Biochemist: The target is a Rieske domain-containing protein from Actinomycetota, with this sequence: MTKWTATFRLGELDSPRRFDAGGPAVLVSLIDGVPYAVEDSCLHRGASLASGVCRGGIITCPSHWWRYDLRDGALQGSPGQHLATFACRIVGDVVEVDLPEPVVAPSLREQLLAHARSGRSPDA

The starting minibinder is: DFYELMFYLKKFAEFAKTNPKARKMYKKFKKKAKKVRKKGGKSEKEVDKIMNEMNKFLIKNLPD

Co-folded model of the target and the binder:
Amino acid sequence: MTKWTATFRLGELDSPRRFDAGGPAVLVSLIDGVPYAVEDSCLHRGASLASGVCRGGIITCPSHWWRYDLRDGALQGSPGQHLATFACRIVGDVVEVDLPEPVVAPSLREQLLAHARSGRSPDA
Amino acid sequence: DFYELMFYLKKFAEFAKTNPKARKMYKKFKKKAKKVRKKGGKSEKEVDKIMNEMNKFLIKNLPD
């Protein structure tokens, strides 16, 4: 199931920004007034692209410098590979992204309480 | 643009410090970038070509 999810206001997107609300983390950008969203996980080792240098709609991963076109997710130098992309729309001054709903799971609090009752260390 | 090429070439140079294959290719890419600079640094097609070659090399040769 997917749902239109409010992410950032237009004024907050002077540069690409990571949105992570429990589903897949996405990198939201505004290029020439058009919103885009790609999965914020480098295909190489899963690093976030959010702190990467972005020029002309191309972002460079900060870890190992793989480059992606944010408009379609295309890996530069290997056009058969790309980041997952997500539909975007503008509602008022907010960019909405059509994201999968998070998997229903016990809250972190519930998980920690279960560990406390079991008597096990969280790191075990 | 040419400024982006020079930035990216500097990042490639850091890779070349720890990778012998990259060191050899860095010299090649640096020479190509100098030719673009001599032509005024304005040929987006030539900049993109060099960038694409560097990208292909990184994809094939960067360790996990």

Structural biologist: All structures and outcomes here come from comparing computed predictions, and none is measured.

Biochemist: What happens with E4D and L58E in the binder?

Structural biologist: The design is predicted to bind worse, so the starting sequence remains our template, the best design so far. In it, binder Glu4 on helix 1 lies against target Arg55 and forms a salt bridge with target Arg67, while Leu58 on helix 3 grazes the target's His64, Trp65 and Trp66. The variant cannot be placed reliably, so its contacts are unknown. Aspartate may be too short for the salt bridge, or a charge may be unwelcome beside those aromatic rings.

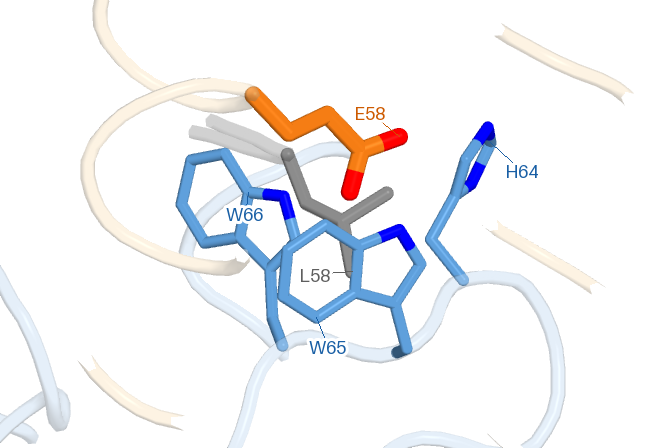
L58E is shown near target His64, Trp65 and Trp66, with the old side chain gray, the new one orange and target residues blue. Each close-up shows one of several predicted models, with close polar atoms joined by dashes; the text counts only contacts that most of the models share.

Biochemist: What about N55S, L58S and D64Q?

Structural biologist: The modelled interface improves greatly, and all three enter the template. Binder Asn55 hydrogen-bonds to target Arg67 and touches Gln76; serine instead bonds to the backbone of target Trp65 while resting against Arg67. Binder Ser58 replaces a marginal leucine contact with hydrogen bonds to the target's Trp66 and His64 backbone. At the binder's tail, Gln64 lies against target His44, where Asp64 offers a backbone bond to target Arg45.

The pose also shifts, bringing binder Glu4 and Tyr8 onto target Val53. Small polar side chains probably let helix 3 settle against exposed target backbone, though no single substitution can take the credit.

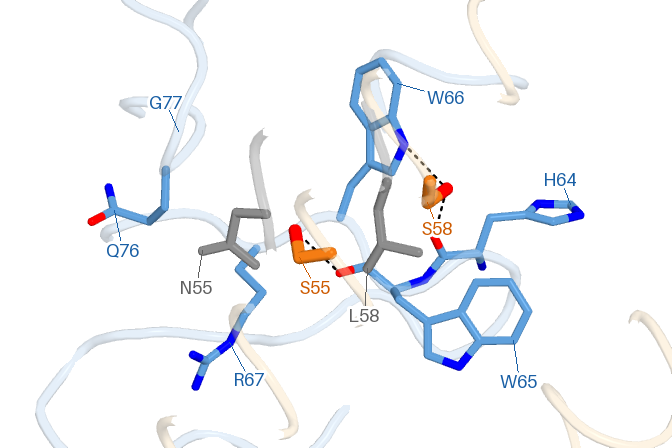
N55S and L58S are shown with target His64, Trp65, Trp66, Arg67, Gln76 and Gly77.

Biochemist: How do Y8Q and F15Y fare?

Structural biologist: Predicted binding is sharply reduced, and neither is kept. In the template, Tyr8 on helix 1 nestles against the target's Val53, Thr60 and Trp65 and hydrogen-bonds to the backbones of the first two. Glutamine retains only a hydrogen bond to Trp65. Binder Phe15 also leans on that tryptophan, which Tyr15 hardly reaches, so both substitutions appear to loosen the packing around it.

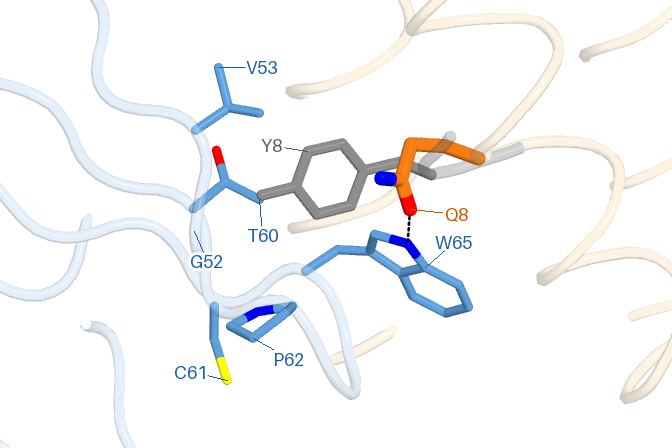
Y8Q is shown among target Gly52, Val53, Thr60, Cys61, Pro62 and Trp65.

Biochemist: And F15Y with E44G and N52D?

Structural biologist: Predicted binding is essentially unchanged, so the template stays. Binder Tyr15 eases away from target Trp65, Gly44 gives up the glutamate's salt bridge to target Arg55, and Asp52 loses the asparagine's hydrogen bond to target Arg67. New contacts may compensate: binder Phe7 meets target Pro62, binder Lys11 meets Trp65, and binder Ser55 bonds to the Arg67 backbone.

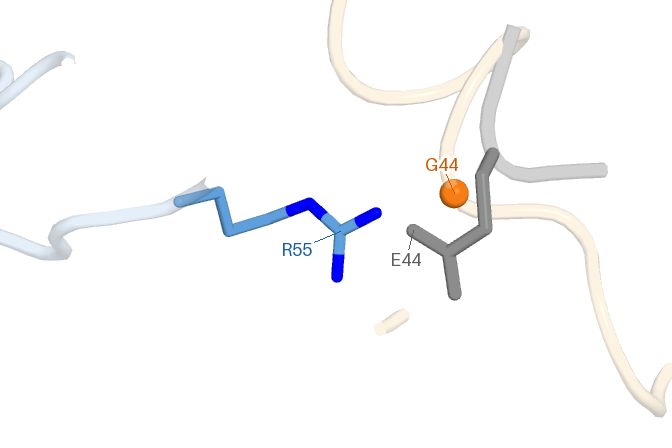
E44G is shown beside target Arg55.

Biochemist: What does pairing F2Y with Y8Q do?

Structural biologist: The modelled interface deteriorates, and the pair is dropped. Binder position 2 has no stable contact with either side chain. Binder Gln8 touches and bonds to target Trp65, but lacks the tyrosine's hold on target Val53 and Thr60, which seems the likelier cause.

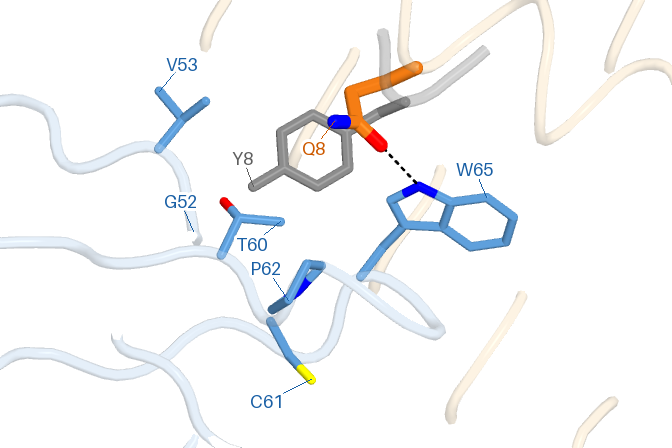
Y8Q is shown facing target Val53, Thr60, Pro62 and Trp65.

Biochemist: What about F29L alone?

Structural biologist: This design is predicted to bind better and becomes the template. Position 29 is on binder helix 2, where neither phenylalanine nor leucine makes lasting contact with the target. Binder Lys11 gains packing against target Trp65, so the smaller side chain may adjust how the helices sit together, but any effect is indirect.

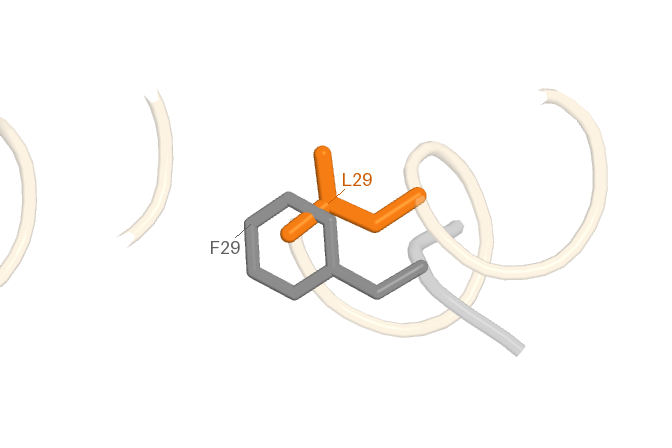
F29L is shown with no target residue close enough to draw.

Biochemist: Suppose the substitutions are Y8F and I59L.

Structural biologist: Predicted binding falls steeply, and neither carries forward. Binder Phe8 preserves the packing against target Val53, Thr60 and Trp65 and adds Pro62, but without a hydroxyl it loses the bonds to the Val53 and Thr60 backbones. Binder Leu59 keeps the isoleucine's contacts with target Trp66 and Leu75 and adds Gly77. Elsewhere, binder Asp48 loses its salt bridge to target Arg55. The missing hydroxyl is a plausible cause, though I59L may contribute.

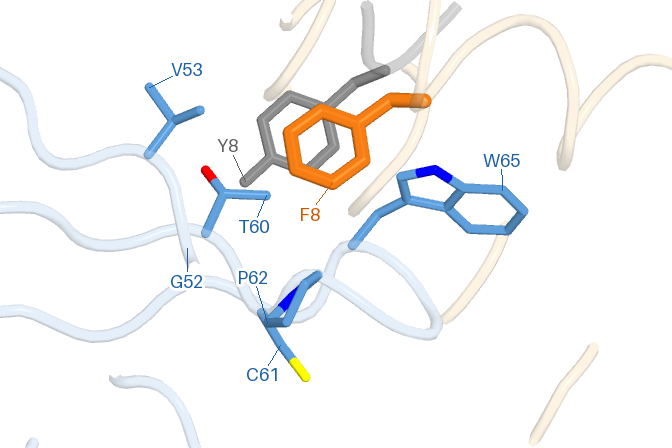
Y8F is shown with target Val53, Thr60, Pro62 and Trp65.

Biochemist: How about E4G and Q64D?

Structural biologist: The design is predicted to bind worse and is set aside. Binder Glu4 rests on target Val53, and binder Gln64 on target His44; glycine and aspartate only brush those partners. Shortening these side chains seems to loosen both ends of the binder, and glycine may also destabilize helix 1.

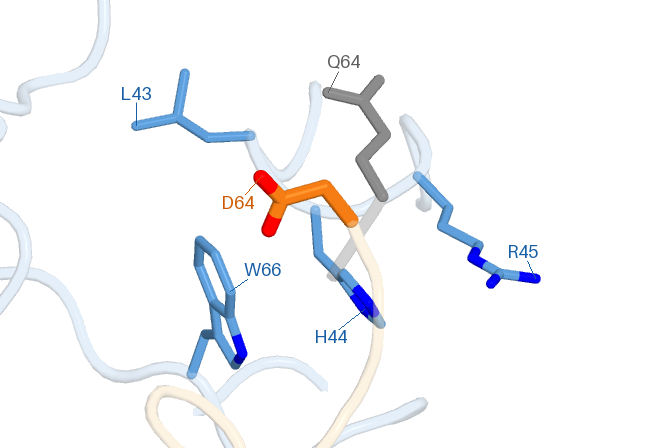
Q64D is shown near target Leu43, His44, Arg45 and Trp66.

Biochemist: What does Y8Q do by itself?

Structural biologist: The modelled interface deteriorates badly, so binder Tyr8 stays. Glutamine still engages target Trp65, but the packing and hydrogen bonds at target Val53 and Thr60 disappear. Binder Met51 and Asn52 also let go of target Arg67. Here the loss belongs to one substitution, which suggests that a flexible amide cannot replace a ring holding a hydroxyl against the target's backbone.

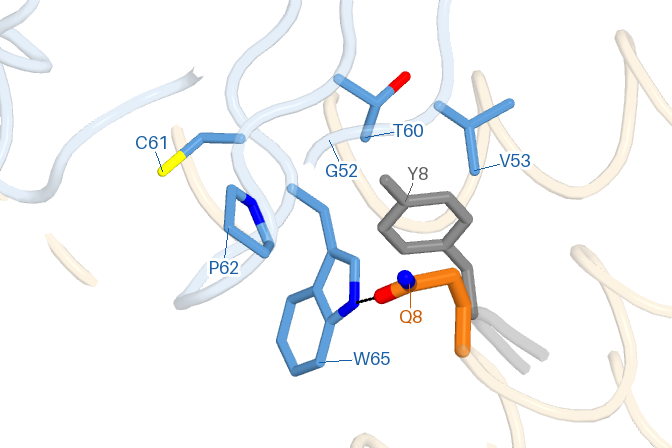
Y8Q is shown beside target Val53, Thr60, Cys61 and Trp65.

Biochemist: And F12L?

Structural biologist: Predicted binding is much reduced, and the template keeps Phe12. Both side chains reach from helix 1 to target Trp65, so the contacts explain little of the drop. Binder Ile59 loses target Leu75, while binder Phe15 gains target His64. Perhaps the broad aromatic ring fits the tryptophan, or supports the binder's helices, better than leucine.

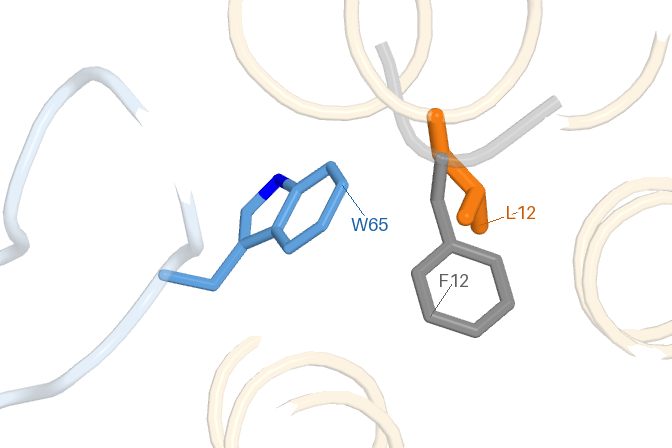
F12L is shown next to target Trp65.

Biochemist: What comes of Q64L?

Structural biologist: It is predicted to bind far worse and is not retained. Leucine at the binder's tail keeps the glutamine's contact with target His44 and adds Trp66, while binder Asp48 loses its salt bridge to target Arg55. That hardly accounts for so large an effect, but a polar amide may suit this target loop better than a hydrocarbon.

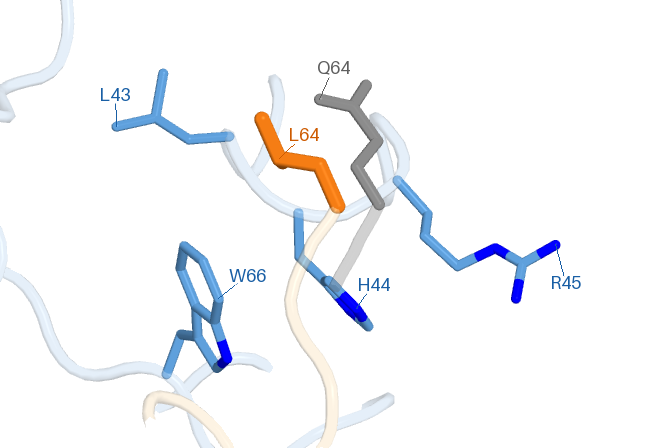
Q64L is shown with target Leu43, His44, Arg45 and Trp66.

Biochemist: What about M25L with K56R?

Structural biologist: Predicted binding is improved, and both join the template. Neither position 25 on binder helix 2 nor position 56 on helix 3 touches the target consistently, before or after, so the contacts offer no explanation. An effect on the binder's own fold is possible.

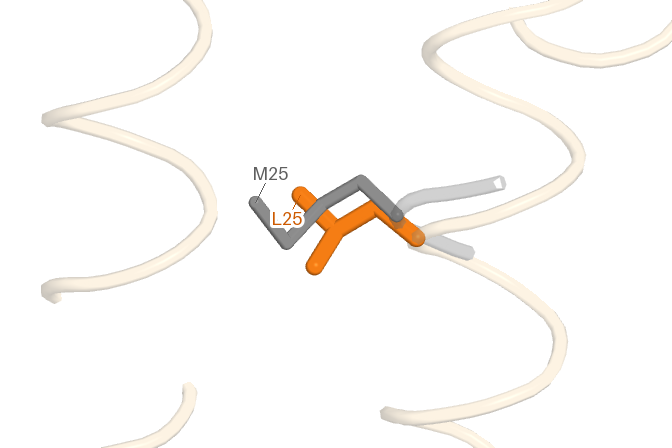
M25L is shown with no target residue near enough to appear.

Biochemist: How does the design with D48E, L62A and P63I do?

Structural biologist: Its modelled interface deteriorates severely, and the template stands. Binder Asp48 on helix 3 forms salt bridges with target Arg55 and Arg67, whereas glutamate holds only Arg67. In the binder's tail, the Leu62 backbone bonds to target His44, and the Pro63 backbone to target His44 and Arg45. Those bonds vanish, and binder Gln64 loses contacts too. Proline's rigidity may help shape the tail for this loop, although its part is not isolated.

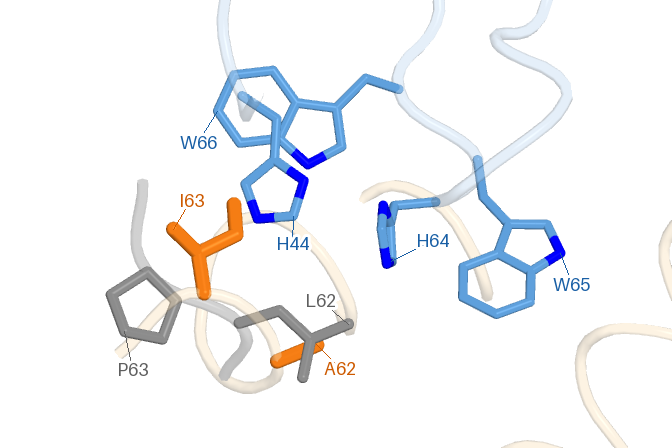
P63I and L62A are shown with target His44, His64, Trp65 and Trp66.

Biochemist: And F15Y with N52D, leaving Glu44 in place?

Structural biologist: Predicted binding is reduced, so neither is adopted. Binder Tyr15 again makes only glancing contact with target Trp65. Binder Asp52 turns a hydrogen bond with target Arg67 into a salt bridge, but binder Glu4 loses its bridges to target Arg55 and Arg67, so the acids may compete. The earlier neutral result involves both E44G and a different template, so the difference has no clear source.

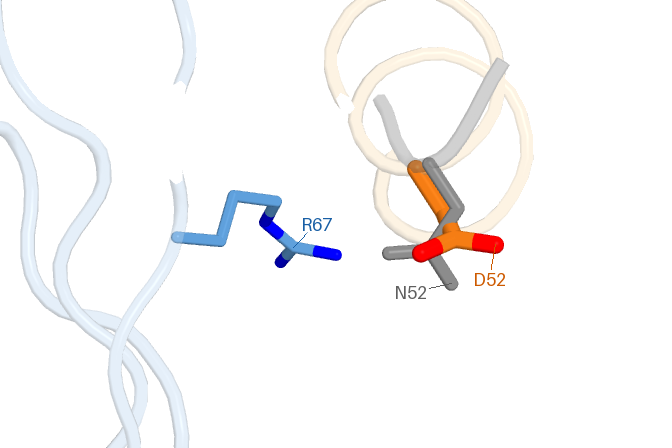
N52D is shown beside target Arg67.

Biochemist: What happens with K11V, S55A and S58M?

Structural biologist: The design is predicted to bind much worse and is discarded. In the template, binder Lys11 lies along target Trp65, and the two serines hydrogen-bond to the target's stretch from His64 to Trp66. No dependable pose emerges for the variant. Alanine and methionine lack hydroxyls, methionine may crowd the site, and valine is shorter and less suited to a helix, so any of them could contribute.

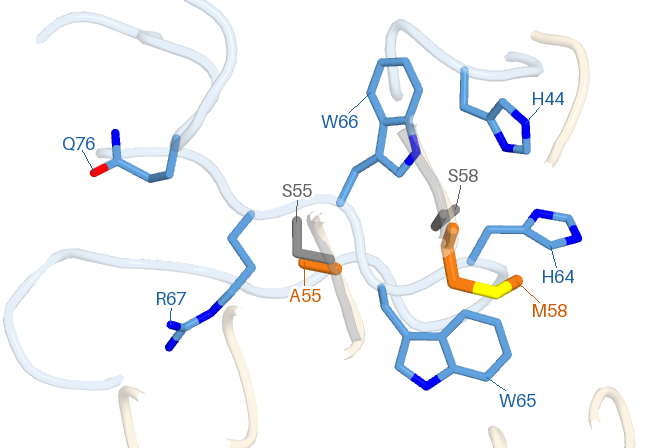
S58M and S55A, laid onto the template's pose, are shown with target His44, His64, Trp65, Trp66, Arg67 and Gln76.

Biochemist: What about F2Y and F7S?

Structural biologist: The modelled interface deteriorates, and both phenylalanines stay. Binder position 2 still has no stable contact, and serine removes only Phe7's faint touch on target Val53. Elsewhere, binder Glu4 loses its salt bridge to target Arg67 and binder Phe15 leaves target Trp65, hinting that these substitutions disturb how helix 1 sits.

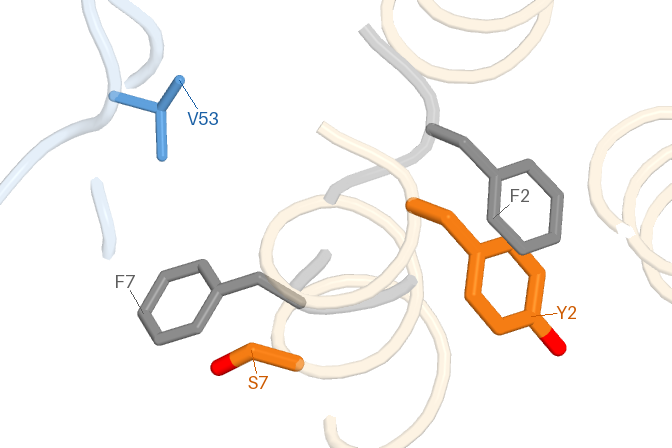
F7S and F2Y are shown with target Val53.

Biochemist: How does Y8Q alone behave on the current template?

Structural biologist: Predicted binding is again greatly reduced, and tyrosine is retained. Binder Gln8 keeps hold of target Trp65 but not Val53 or Thr60, and binder Glu4 and Asp48 lose salt bridges to the target's arginines. A new bond from binder Lys11 to the backbone of target Pro62 appears, as in every Y8Q design, but evidently does not compensate.

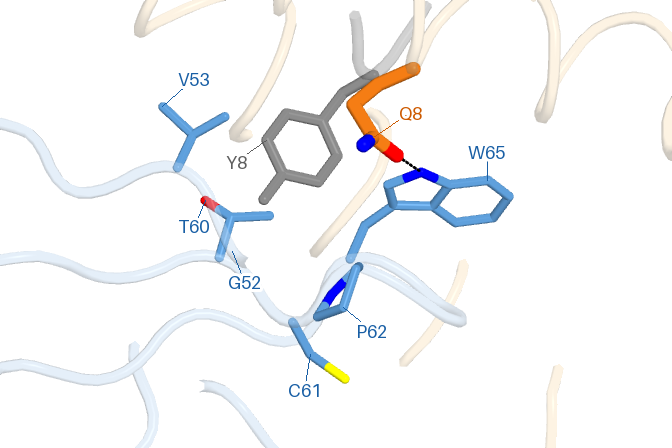
Y8Q is shown near target Gly52, Val53, Thr60, Pro62 and Trp65.

Biochemist: And S58L, L62R and Q64D together?

Structural biologist: This design is predicted to bind far worse, leaving the template as it is. Binder Leu58 touches target Trp65 and bonds through its own backbone to Trp66, but loses the serine's bond to the target His64 backbone. Binder Arg62 lies against target His44 and Trp66 without the former backbone bond to His44. Binder Asp64 trades target Leu43 and His44 for a backbone bond to target His64. Even binder Tyr8 loses its hydrogen bonds, suggesting that the whole binder is displaced, possibly by the bulk at position 58.

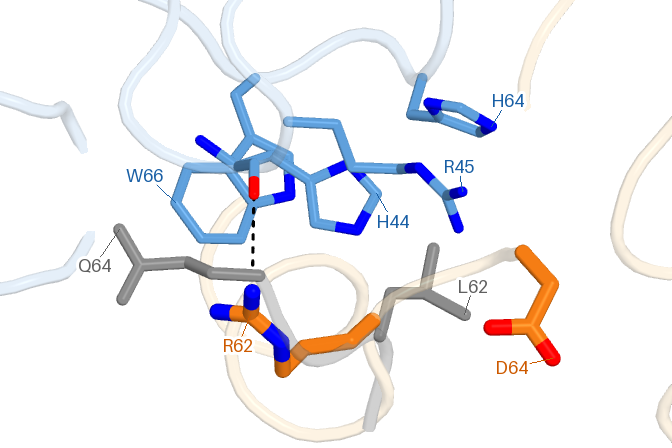
Q64D and L62R are shown with target His44, Arg45, His64 and Trp66, with the old binder laid onto the new pose.

Biochemist: Which design is best overall?

Structural biologist: The one carrying M25L, F29L, N55S, K56R, L58S and D64Q. It is predicted to bind far better than the start, with a confidently modelled interface.

Its sequence is: DFYELMFYLKKFAEFAKTNPKARKLYKKLKKKAKKVRKKGGKSEKEVDKIMNEMSRFSIKNLPQ

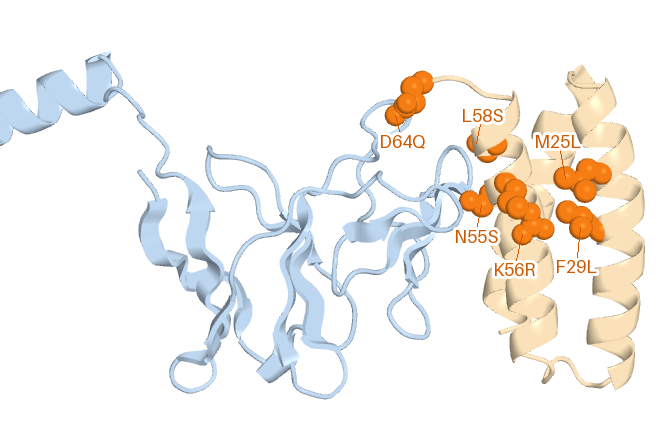
The final complex is shown with the target pale blue, the binder pale orange and side chains that differ from the start as orange spheres.

Biochemist: So what does this target want from a binder?

Structural biologist: The predictions favor hydrogen bonds to the target's exposed backbone, combined with aromatic packing around its Trp65. On binder helix 1, that means Tyr8, whose ring and hydroxyl engage target Val53 and Thr60, and phenylalanines at 12 and 15. On helix 3, they favor small polar serines at 55 and 58, though these are only assessed alongside other substitutions, with Ile59 against target Trp66 and Leu75.

The binder's acidic Glu4, Glu44 and Asp48 complement the target's Arg55 and Arg67 patch, supported by binder Met51 and Asn52. A tail of Leu62, Pro63 and Gln64 follows the target loop from Leu43 to Arg45. Away from the interface, binder Leu29 is favored, as are Leu25 and Arg56 as a pair.

The clearest things to avoid are glutamine at 8 and leucine at 12 or 64, each of which sharply reduces predicted binding alone. Designs that remove the Tyr8 hydroxyl, put bulk or charge at 58, or rework the tail at 62 and 63 also fare worse in the predictions, even when they gain new contacts.